Biochemist: The target is a HicB-like antitoxin domain-containing protein from Alphaproteobacteria, and the binder is a nanobody.

Target sequence: MRQYVGLIHKEAGSHFGVSFPDFPGVVTAGTTVDEARDLAEEALAFHVEGMIEDGKAVPLPTPLEQIELDPEHRGWPAFLVPLKIN

Starting nanobody: QVQLVETGGGLVQAGGSLRLSCVASGGSLKIKLVGWFRQAPGKERDFVAGIFLEIDVAYYQDSVKGRFTISRDNAKNTVYLQMNSLKPEDTAVYYCKALVLDENGEDYRYSVWGRGTLVTVSS

A model of the two together, with the target as the first chain:
């Protein structure tokens, strides 16, 4: 089962966002860090299913160590998000 | 089976507004997540906005944040996309997609697409 890095961001107010370096434009949110983490799994699967249905290539996971080399992504709390489809 | 129908598309001048509707019908409806996607001419279908219905949490593509608002009306089984400050770059066919849970509440899930509604933003 593939796992992709999710990055947790503080949003305006008391919300948290999650972005996916391997999927630009996939962003999710939550009112707590734990909620944002839980919803990230659902949002990732929903997005990737759409990509597969459209015949798009699904990128391989970029390792966290490589993501941390990019200044744009470095410094955000990171976690692994399993891709659960089927 | 769940069916989705989008309405509300049309022609609008730049700076204008439109509200799209995604109406769900059919069967026992346990919809977990609704997303709006769009496909501009000659481009791939891209994510725009999504909403987790049970907890009413919305999220947006960066390019539409602050201009678009996704919302829902529980009584009508309808999800809306309010599009303000429209730009010619927003011209696309807009689709809604729903993640549906089966009536047993187990991890049986499937997704469905609507047929799309055309939005044209003139300059």
């Amino acid at each position: 089962m593939r796992q992709y890095v999710g990055l947790i961001h503080k949003e305006a107010g008391s919300h948290f966002g999650v972005s996916f370096p391997d999927f630009p434009g996939v962003v999710t949110a939550g009112t707590t860090v734990d909620e944002a983490r839980d919803l990230a799994e659902e949002a990732l699967a929903f997005h990737v299913e759409g990509m597969i249905e459209d015949g798009k290539a699904v990128p391989l996971p970029t390792p966290l160590e490589q993501i941390e080399l990019d200044p744009e992504h470095r410094g955000w709390p990171a976690f692994l998000v399993p891709l659960k489809i089927n | 089976q769940v069916q989705l129908v989008e309405t509300g598309g049309g022609l609008v001048q730049a700076g204008g507004s439109l509200r799209l509707s995604c109406v769900a019908s059919g069967g026992s409806l346990k919809i977990k997540l609704v997303g709006w996607f769009r496909q501009a001419p000659g481009k791939e279908r891209d994510f725009v906005a999504g909403i987790f219905l049970e907890i009413d949490v919305a999220y947006y593509q960066d390019s539409v944040k602050g201009r678009f608002t996704i919302s829902r009306d529980n009584a009508k089984n309808t999800v809306y996309l309010q599009m303000n400050s429209l730009k010619p770059e927003d011209t696309a066919v807009y689709y809604c997609k729903a993640l549906v849970l089966d009536e047993n509440g187990e991890d049986y899930r499937y997704s469905v697409w609507g047929r799309g509604t055309l939005v044209t933003v003139s300059s």

With residues numbered sequentially along each chain, how does the starting design sit?

Structural biologist: Every structure and binding outcome here is computed, not measured. The nanobody lies across an acidic helical face. Its Leu33, Phe37, Lys97 and Leu99 surround target Phe46, while Phe52 and Ile55 cover target Leu39. Lys32 and Arg109 form salt bridges with target Glu42, and Lys97 with target Glu53. Val57 and Tyr59 rest against a target strand.

Biochemist: What happens to a nanobody carrying Leu33→Ala, Phe52→Leu, Lys97→Arg and Ser111→Pro?

Structural biologist: It is predicted to bind far more weakly, with no reliable placement on the target. Ala33 and Leu52 offer less surface to cover target Phe46 and Leu39. Arg97 stays positive, but may not reproduce lysine's hydrogen bond to the target Phe46 backbone.

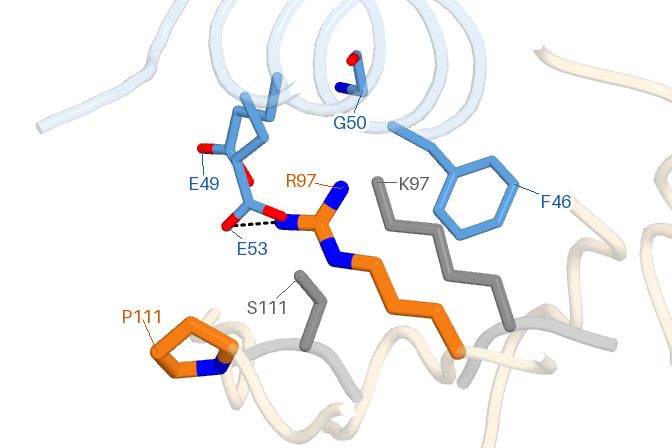
Lys97→Arg and Ser111→Pro near target Phe46, Glu49 and Glu53, with old side chains gray, new ones orange and target residues blue. Each close-up shows one of several predicted models, with close polar atoms joined by dashes; some don't hold up in repeat predictions, and the text doesn't count them.

Biochemist: And Leu33→Tyr, Val34→Arg, Phe52→Tyr and Val57→Thr?

Structural biologist: The modelled interaction gets much weaker, and the binding geometry is uncertain. Every swap adds polar atoms where a hydrophobic side chain meets the target, which could be costly to bury.

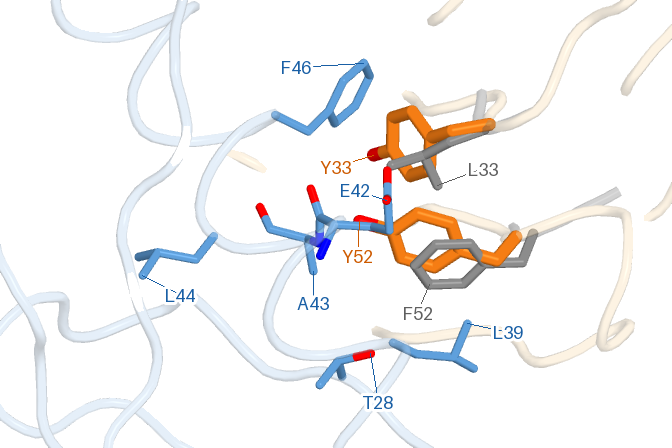
Phe52→Tyr and Leu33→Tyr, overlaid on the earlier pose, near target Leu39, Glu42 and Phe46.

Biochemist: What about Gly35→Trp, Phe52→Thr, Lys97→Ala and Leu99→Thr?

Structural biologist: They are predicted to destabilize the complex severely, leaving no dependable pose. Ala97 cannot form the salt bridge to target Glu53, the threonines supply less hydrophobic surface, and Trp35 may crowd target Phe46.

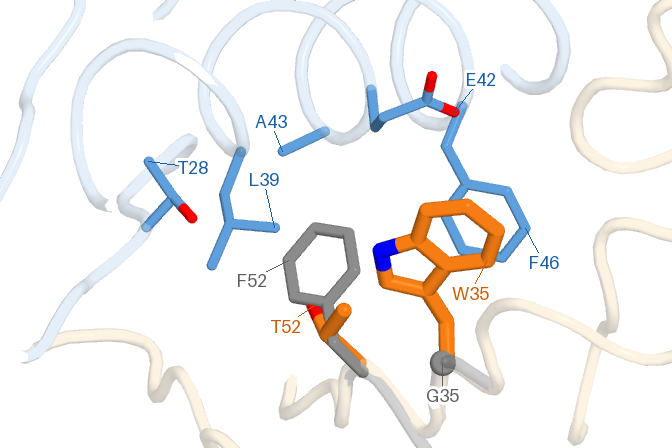
Phe52→Thr and Gly35→Trp, overlaid on the earlier pose, near target Leu39, Glu42 and Phe46.

Biochemist: How does a candidate with Val34→Ile, Leu99→Asp, Arg109→Tyr and Ser111→Thr fare?

Structural biologist: Predicted binding is far weaker, without a settled orientation. Asp99 replaces a hydrophobic neighbor of target Phe46 with a negative charge, and Tyr109 cannot neutralize target Glu42. Both seem ill suited to an acidic face.

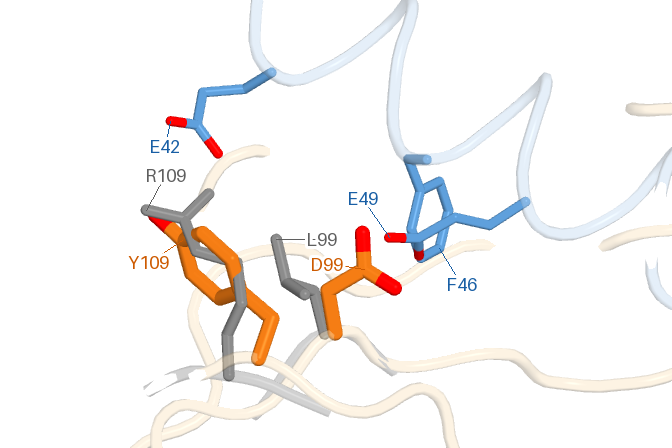
Arg109→Tyr and Leu99→Asp, overlaid on the earlier pose, near target Glu42, Phe46 and Glu49.

Biochemist: Suppose the swaps are Leu33→Pro, Phe52→Tyr, Tyr59→Trp and Ala98→Pro.

Structural biologist: The modelled interaction weakens sharply, and no trustworthy arrangement emerges. The prolines may distort the nanobody backbone beside target Phe46, while the larger rings could disturb the fit against target Leu39, Val27 and Thr28.

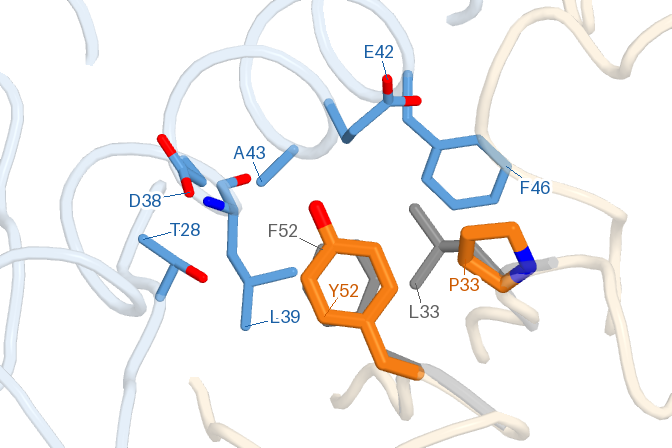
Phe52→Tyr and Leu33→Pro, overlaid on the earlier pose, near target Leu39, Glu42 and Phe46.

Biochemist: What follows from Lys32→Asn, Phe52→Asn, Ile55→Lys and Lys97→Tyr?

Structural biologist: This candidate is predicted to bind much more weakly, with its position unresolved. It gives up the lysines paired with target Glu42 and Glu53, along with the ring over target Leu39. No swap can be singled out, and the starting nanobody remains the best design so far.

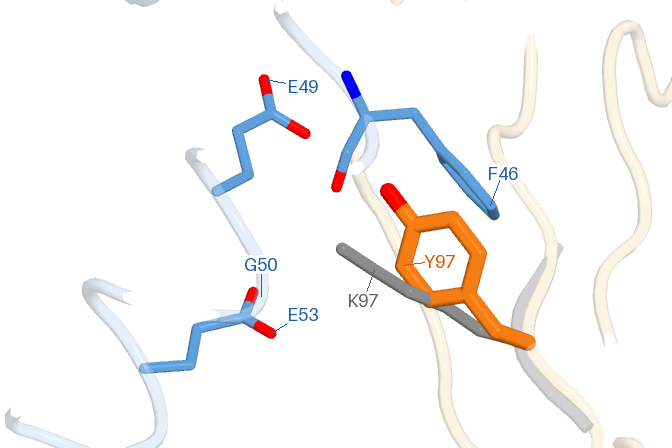
Lys97→Tyr, overlaid on the earlier pose, near target Phe46, Glu49 and Glu53.

Biochemist: What about Lys32→His, Ile55→Lys, Asp102→Pro and Gly105→Asn?

Structural biologist: The modelled interaction gets stronger, making this the best design so far. His32 still lies against target Glu42, with a hydrogen bond replacing the salt bridge. Lys55 keeps touching target Leu39 but no longer rests on Glu35, and positions 102 and 105 make no lasting contact. The contacts don't readily explain the gain, though a more positive nanobody may suit this acidic target.

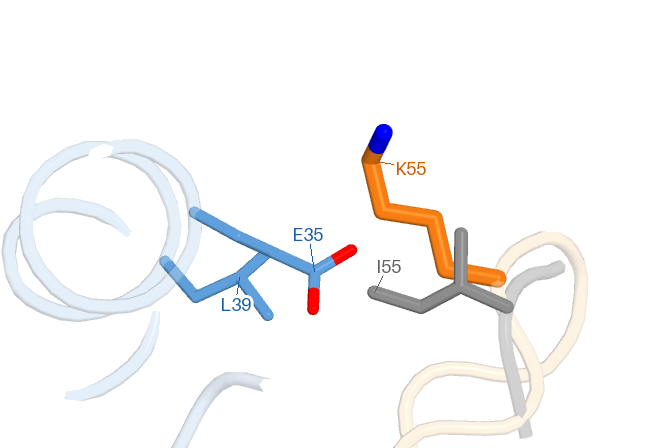
Ile55→Lys beside target Glu35 and Leu39.

Biochemist: Building on that, what do Leu53→Val, Val57→Ile and Asp107→Ala do?

Structural biologist: They are predicted to stabilize the complex, and all carry forward. The larger Ile57 keeps valine's contacts with target Ala29 and Leu39 and also reaches Glu35, with which nanobody Lys55 now forms a salt bridge. Target Lys56 switches its salt bridge from nanobody Glu44 to Asp46. Positions 53 and 107 have no steady partner, though they could contribute indirectly.

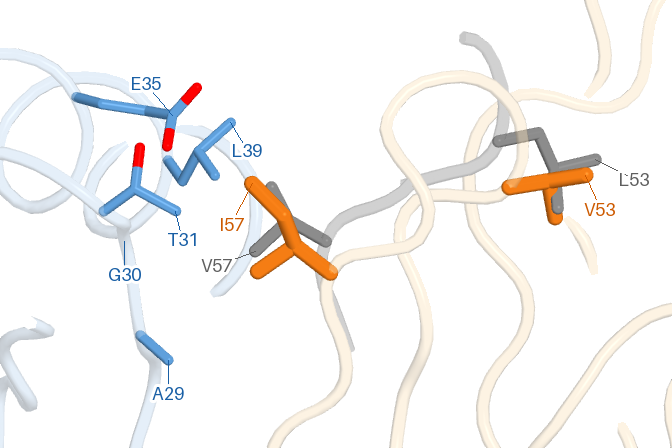
Val57→Ile and Leu53→Val with target Ala29, Glu35 and Leu39.

Biochemist: And then Ile57→Val, Ala58→Leu and Ser111→Tyr?

Structural biologist: The candidate is predicted to bind far more weakly than the best design so far. Val57 no longer reaches target Glu35, and the Lys55 salt bridge disappears. Tyr111 leans against target Phe46 and Glu49 but loses serine's hydrogen bond to Glu49, while Leu58 only grazes target Ala29. New contacts elsewhere apparently don't compensate.

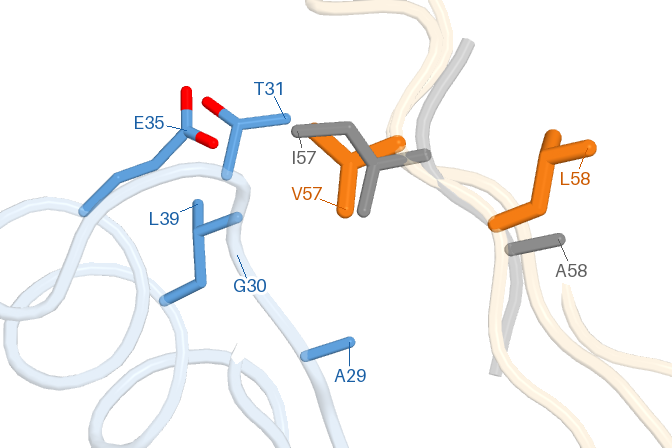
Ile57→Val and Ala58→Leu with target Ala29, Glu35 and Leu39.

Biochemist: How about Leu33→Pro, Lys97→Arg and Arg109→Ser?

Structural biologist: A large destabilization is predicted, with no credible docking. In the best design so far, Lys97 pairs with both target Glu49 and Glu53, an arrangement that bulkier arginine may not fit. Ser109 cannot form the salt bridge to target Glu42, and Pro33 may cover target Phe46 poorly.

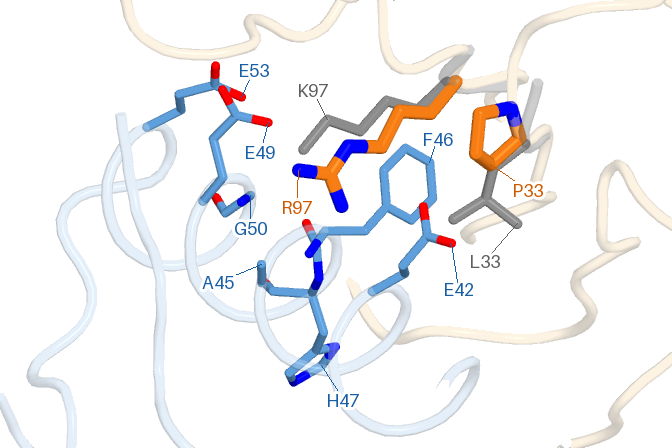
Lys97→Arg and Leu33→Pro, overlaid on the earlier pose, near target Phe46, Glu49 and Glu53.

Biochemist: What comes of His32→Lys, Gly35→Met, Leu99→Ile and Ser111→Tyr?

Structural biologist: The modelled interaction gets much weaker, and the pose becomes doubtful. Lys32 is compatible with the starting interface, so crowding seems a likelier cause: Met35 and Tyr111 add bulk near target Phe46, and Ile99 reshapes an existing contact with it.

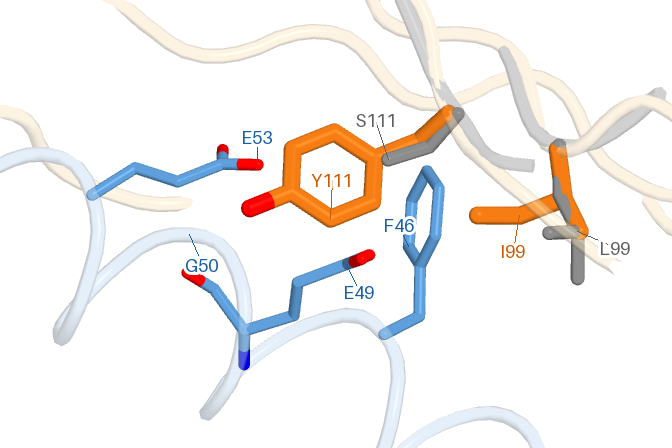
Ser111→Tyr and Leu99→Ile, overlaid on the earlier pose, near target Phe46, Glu49 and Glu53.

Biochemist: Consider Tyr59→Pro, Lys97→Glu, Arg109→Asp and Ser111→Phe.

Structural biologist: Predicted binding is far weaker, with no convincing placement. Two positive partners of target Glu42, Glu49 and Glu53 turn negative, probably causing repulsion. Pro59 also removes the ring lying along the target strand, and Phe111 lacks the hydroxyl that bonds to target Glu49.

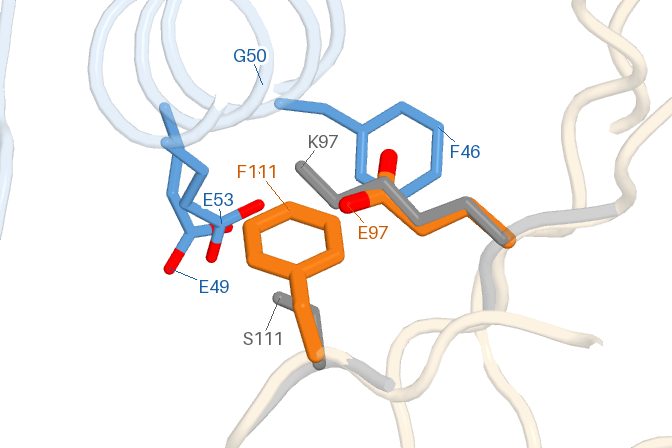
Lys97→Glu and Ser111→Phe, overlaid on the earlier pose, near target Phe46, Glu49 and Glu53.

Biochemist: What do Lys55→Pro, Ala58→Ser, Leu101→Thr and Arg109→Glu give?

Structural biologist: They are predicted to destabilize the complex greatly. Glu109 puts a like charge beside target Glu42, and nanobody His32 loses its hold on that residue. Pro55 touches target Glu35 and Leu39, but the salt bridge is gone. Ser58 and Thr101 make little or no contact, so poorer charge matching is a plausible cause.

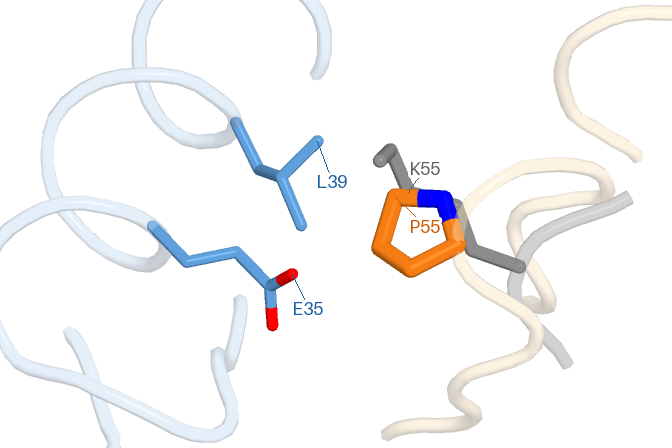
Lys55→Pro beside target Glu35 and Leu39.

Biochemist: And Leu33→Ile, Val34→Tyr, Phe52→Trp and Leu99→Phe?

Structural biologist: This candidate is predicted to bind much more weakly, and cannot be placed with confidence. The side chains stay largely hydrophobic but grow or branch differently, suggesting that shape matters around target Phe46 and Leu39.

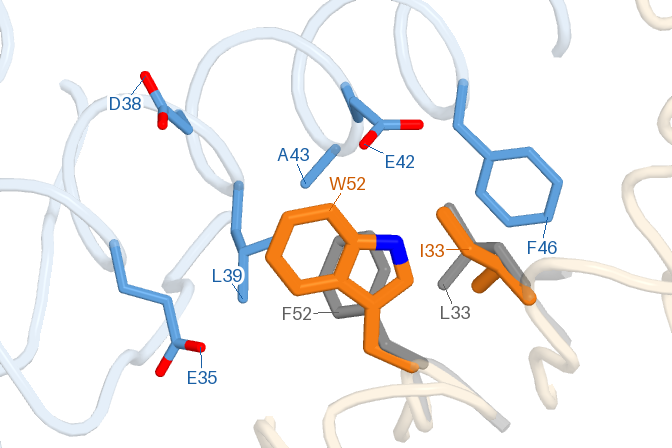
Phe52→Trp and Leu33→Ile, overlaid on the earlier pose, near target Leu39, Glu42 and Phe46.

Biochemist: What happens with Gly35→Leu, Tyr59→Asn, Lys97→Trp and Ser111→His?

Structural biologist: The modelled interaction weakens greatly, leaving the orientation undefined. Trp97 cannot make lysine's salt bridges and, with Leu35 and His111, may overfill the space near target Phe46. Asn59 offers less surface to target Val27, Thr28 and Ala43.

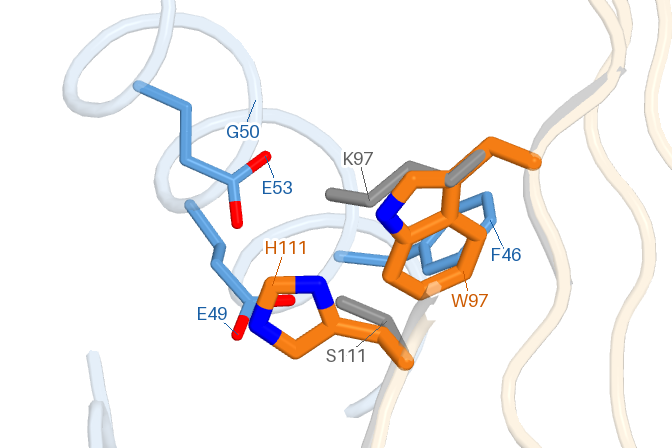
Lys97→Trp and Ser111→His, overlaid on the earlier pose, near target Phe46, Glu49 and Glu53.

Biochemist: How do Ile57→Leu, Leu101→Ile, Glu103→Leu and Asn104→Ala fare?

Structural biologist: This candidate is predicted to bind more tightly, and becomes the best design so far. Leu57 trades contacts with target Ala29, Glu35 and Leu39 for one with Gly30. Nanobody Tyr59 loses target Ala43, and target Lys56 pairs with nanobody Glu44 again instead of Asp46. The swapped CDR3 positions have no steady contacts, so the interface alone doesn't explain the gain. Removing another negative charge might help.

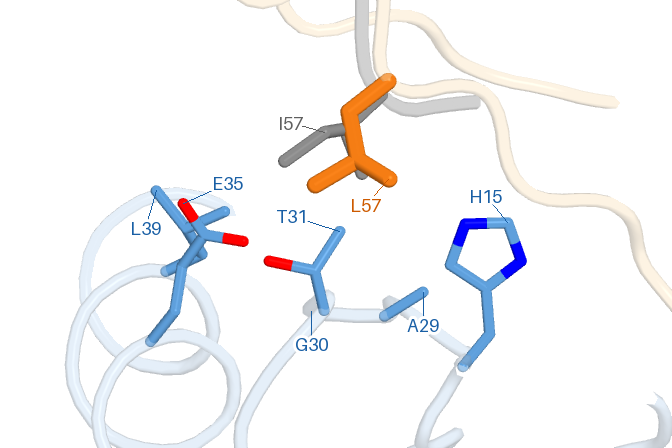
Ile57→Leu with target Ala29, Gly30, Glu35 and Leu39.

Biochemist: Which design is best overall?

Structural biologist: That one, which has a confidently modelled interface and is predicted to bind far more tightly than the start. It carries Lys32→His, Leu53→Val, Ile55→Lys, Val57→Leu, Leu101→Ile, Asp102→Pro, Glu103→Leu, Asn104→Ala, Gly105→Asn and Asp107→Ala.

Final sequence: QVQLVETGGGLVQAGGSLRLSCVASGGSLKIHLVGWFRQAPGKERDFVAGIFVEKDLAYYQDSVKGRFTISRDNAKNTVYLQMNSLKPEDTAVYYCKALVIPLANEAYRYSVWGRGTLVTVSS

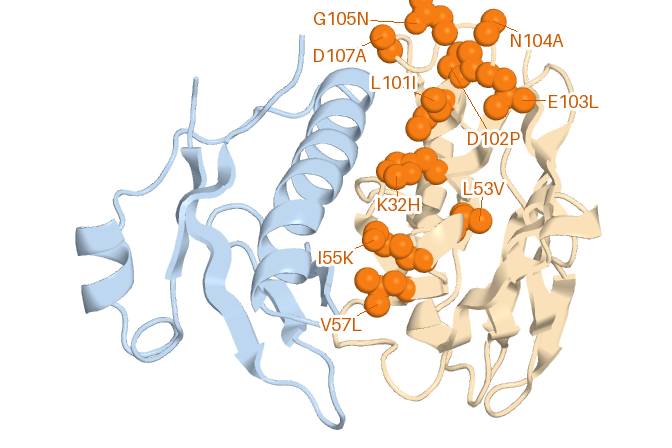
The final complex, with the target pale blue, the nanobody pale orange and side chains that differ from the start as orange spheres.

Biochemist: So what does this target want from a binder?

Structural biologist: Swaps come in groups, so individual preferences are inferences. The predictions favor keeping the nanobody's hydrophobic core contacts: Leu33, Phe37 and Leu99 around target Phe46, Phe52 over target Leu39, and Tyr59 along the strand, with isoleucine or leucine at 57.

Around these, they favor positive charges and hydrogen-bond donors facing the target's acids: Lys97 for Glu49 and Glu53, Arg109 and His32 for Glu42, Lys55 for Glu35, and Ser111 for Glu49. Framework Arg45 and Lys65 pair with target Asp54 and Glu11, and framework Glu44 with target Lys56.

They disfavor bulk at nanobody positions 35 and 111, acids at 97, 99 or 109, and even similar replacements at 33, 52, 97 and 99. The room for change lies at the edges, especially the CDR3 tip, where every improving candidate sheds an acidic residue.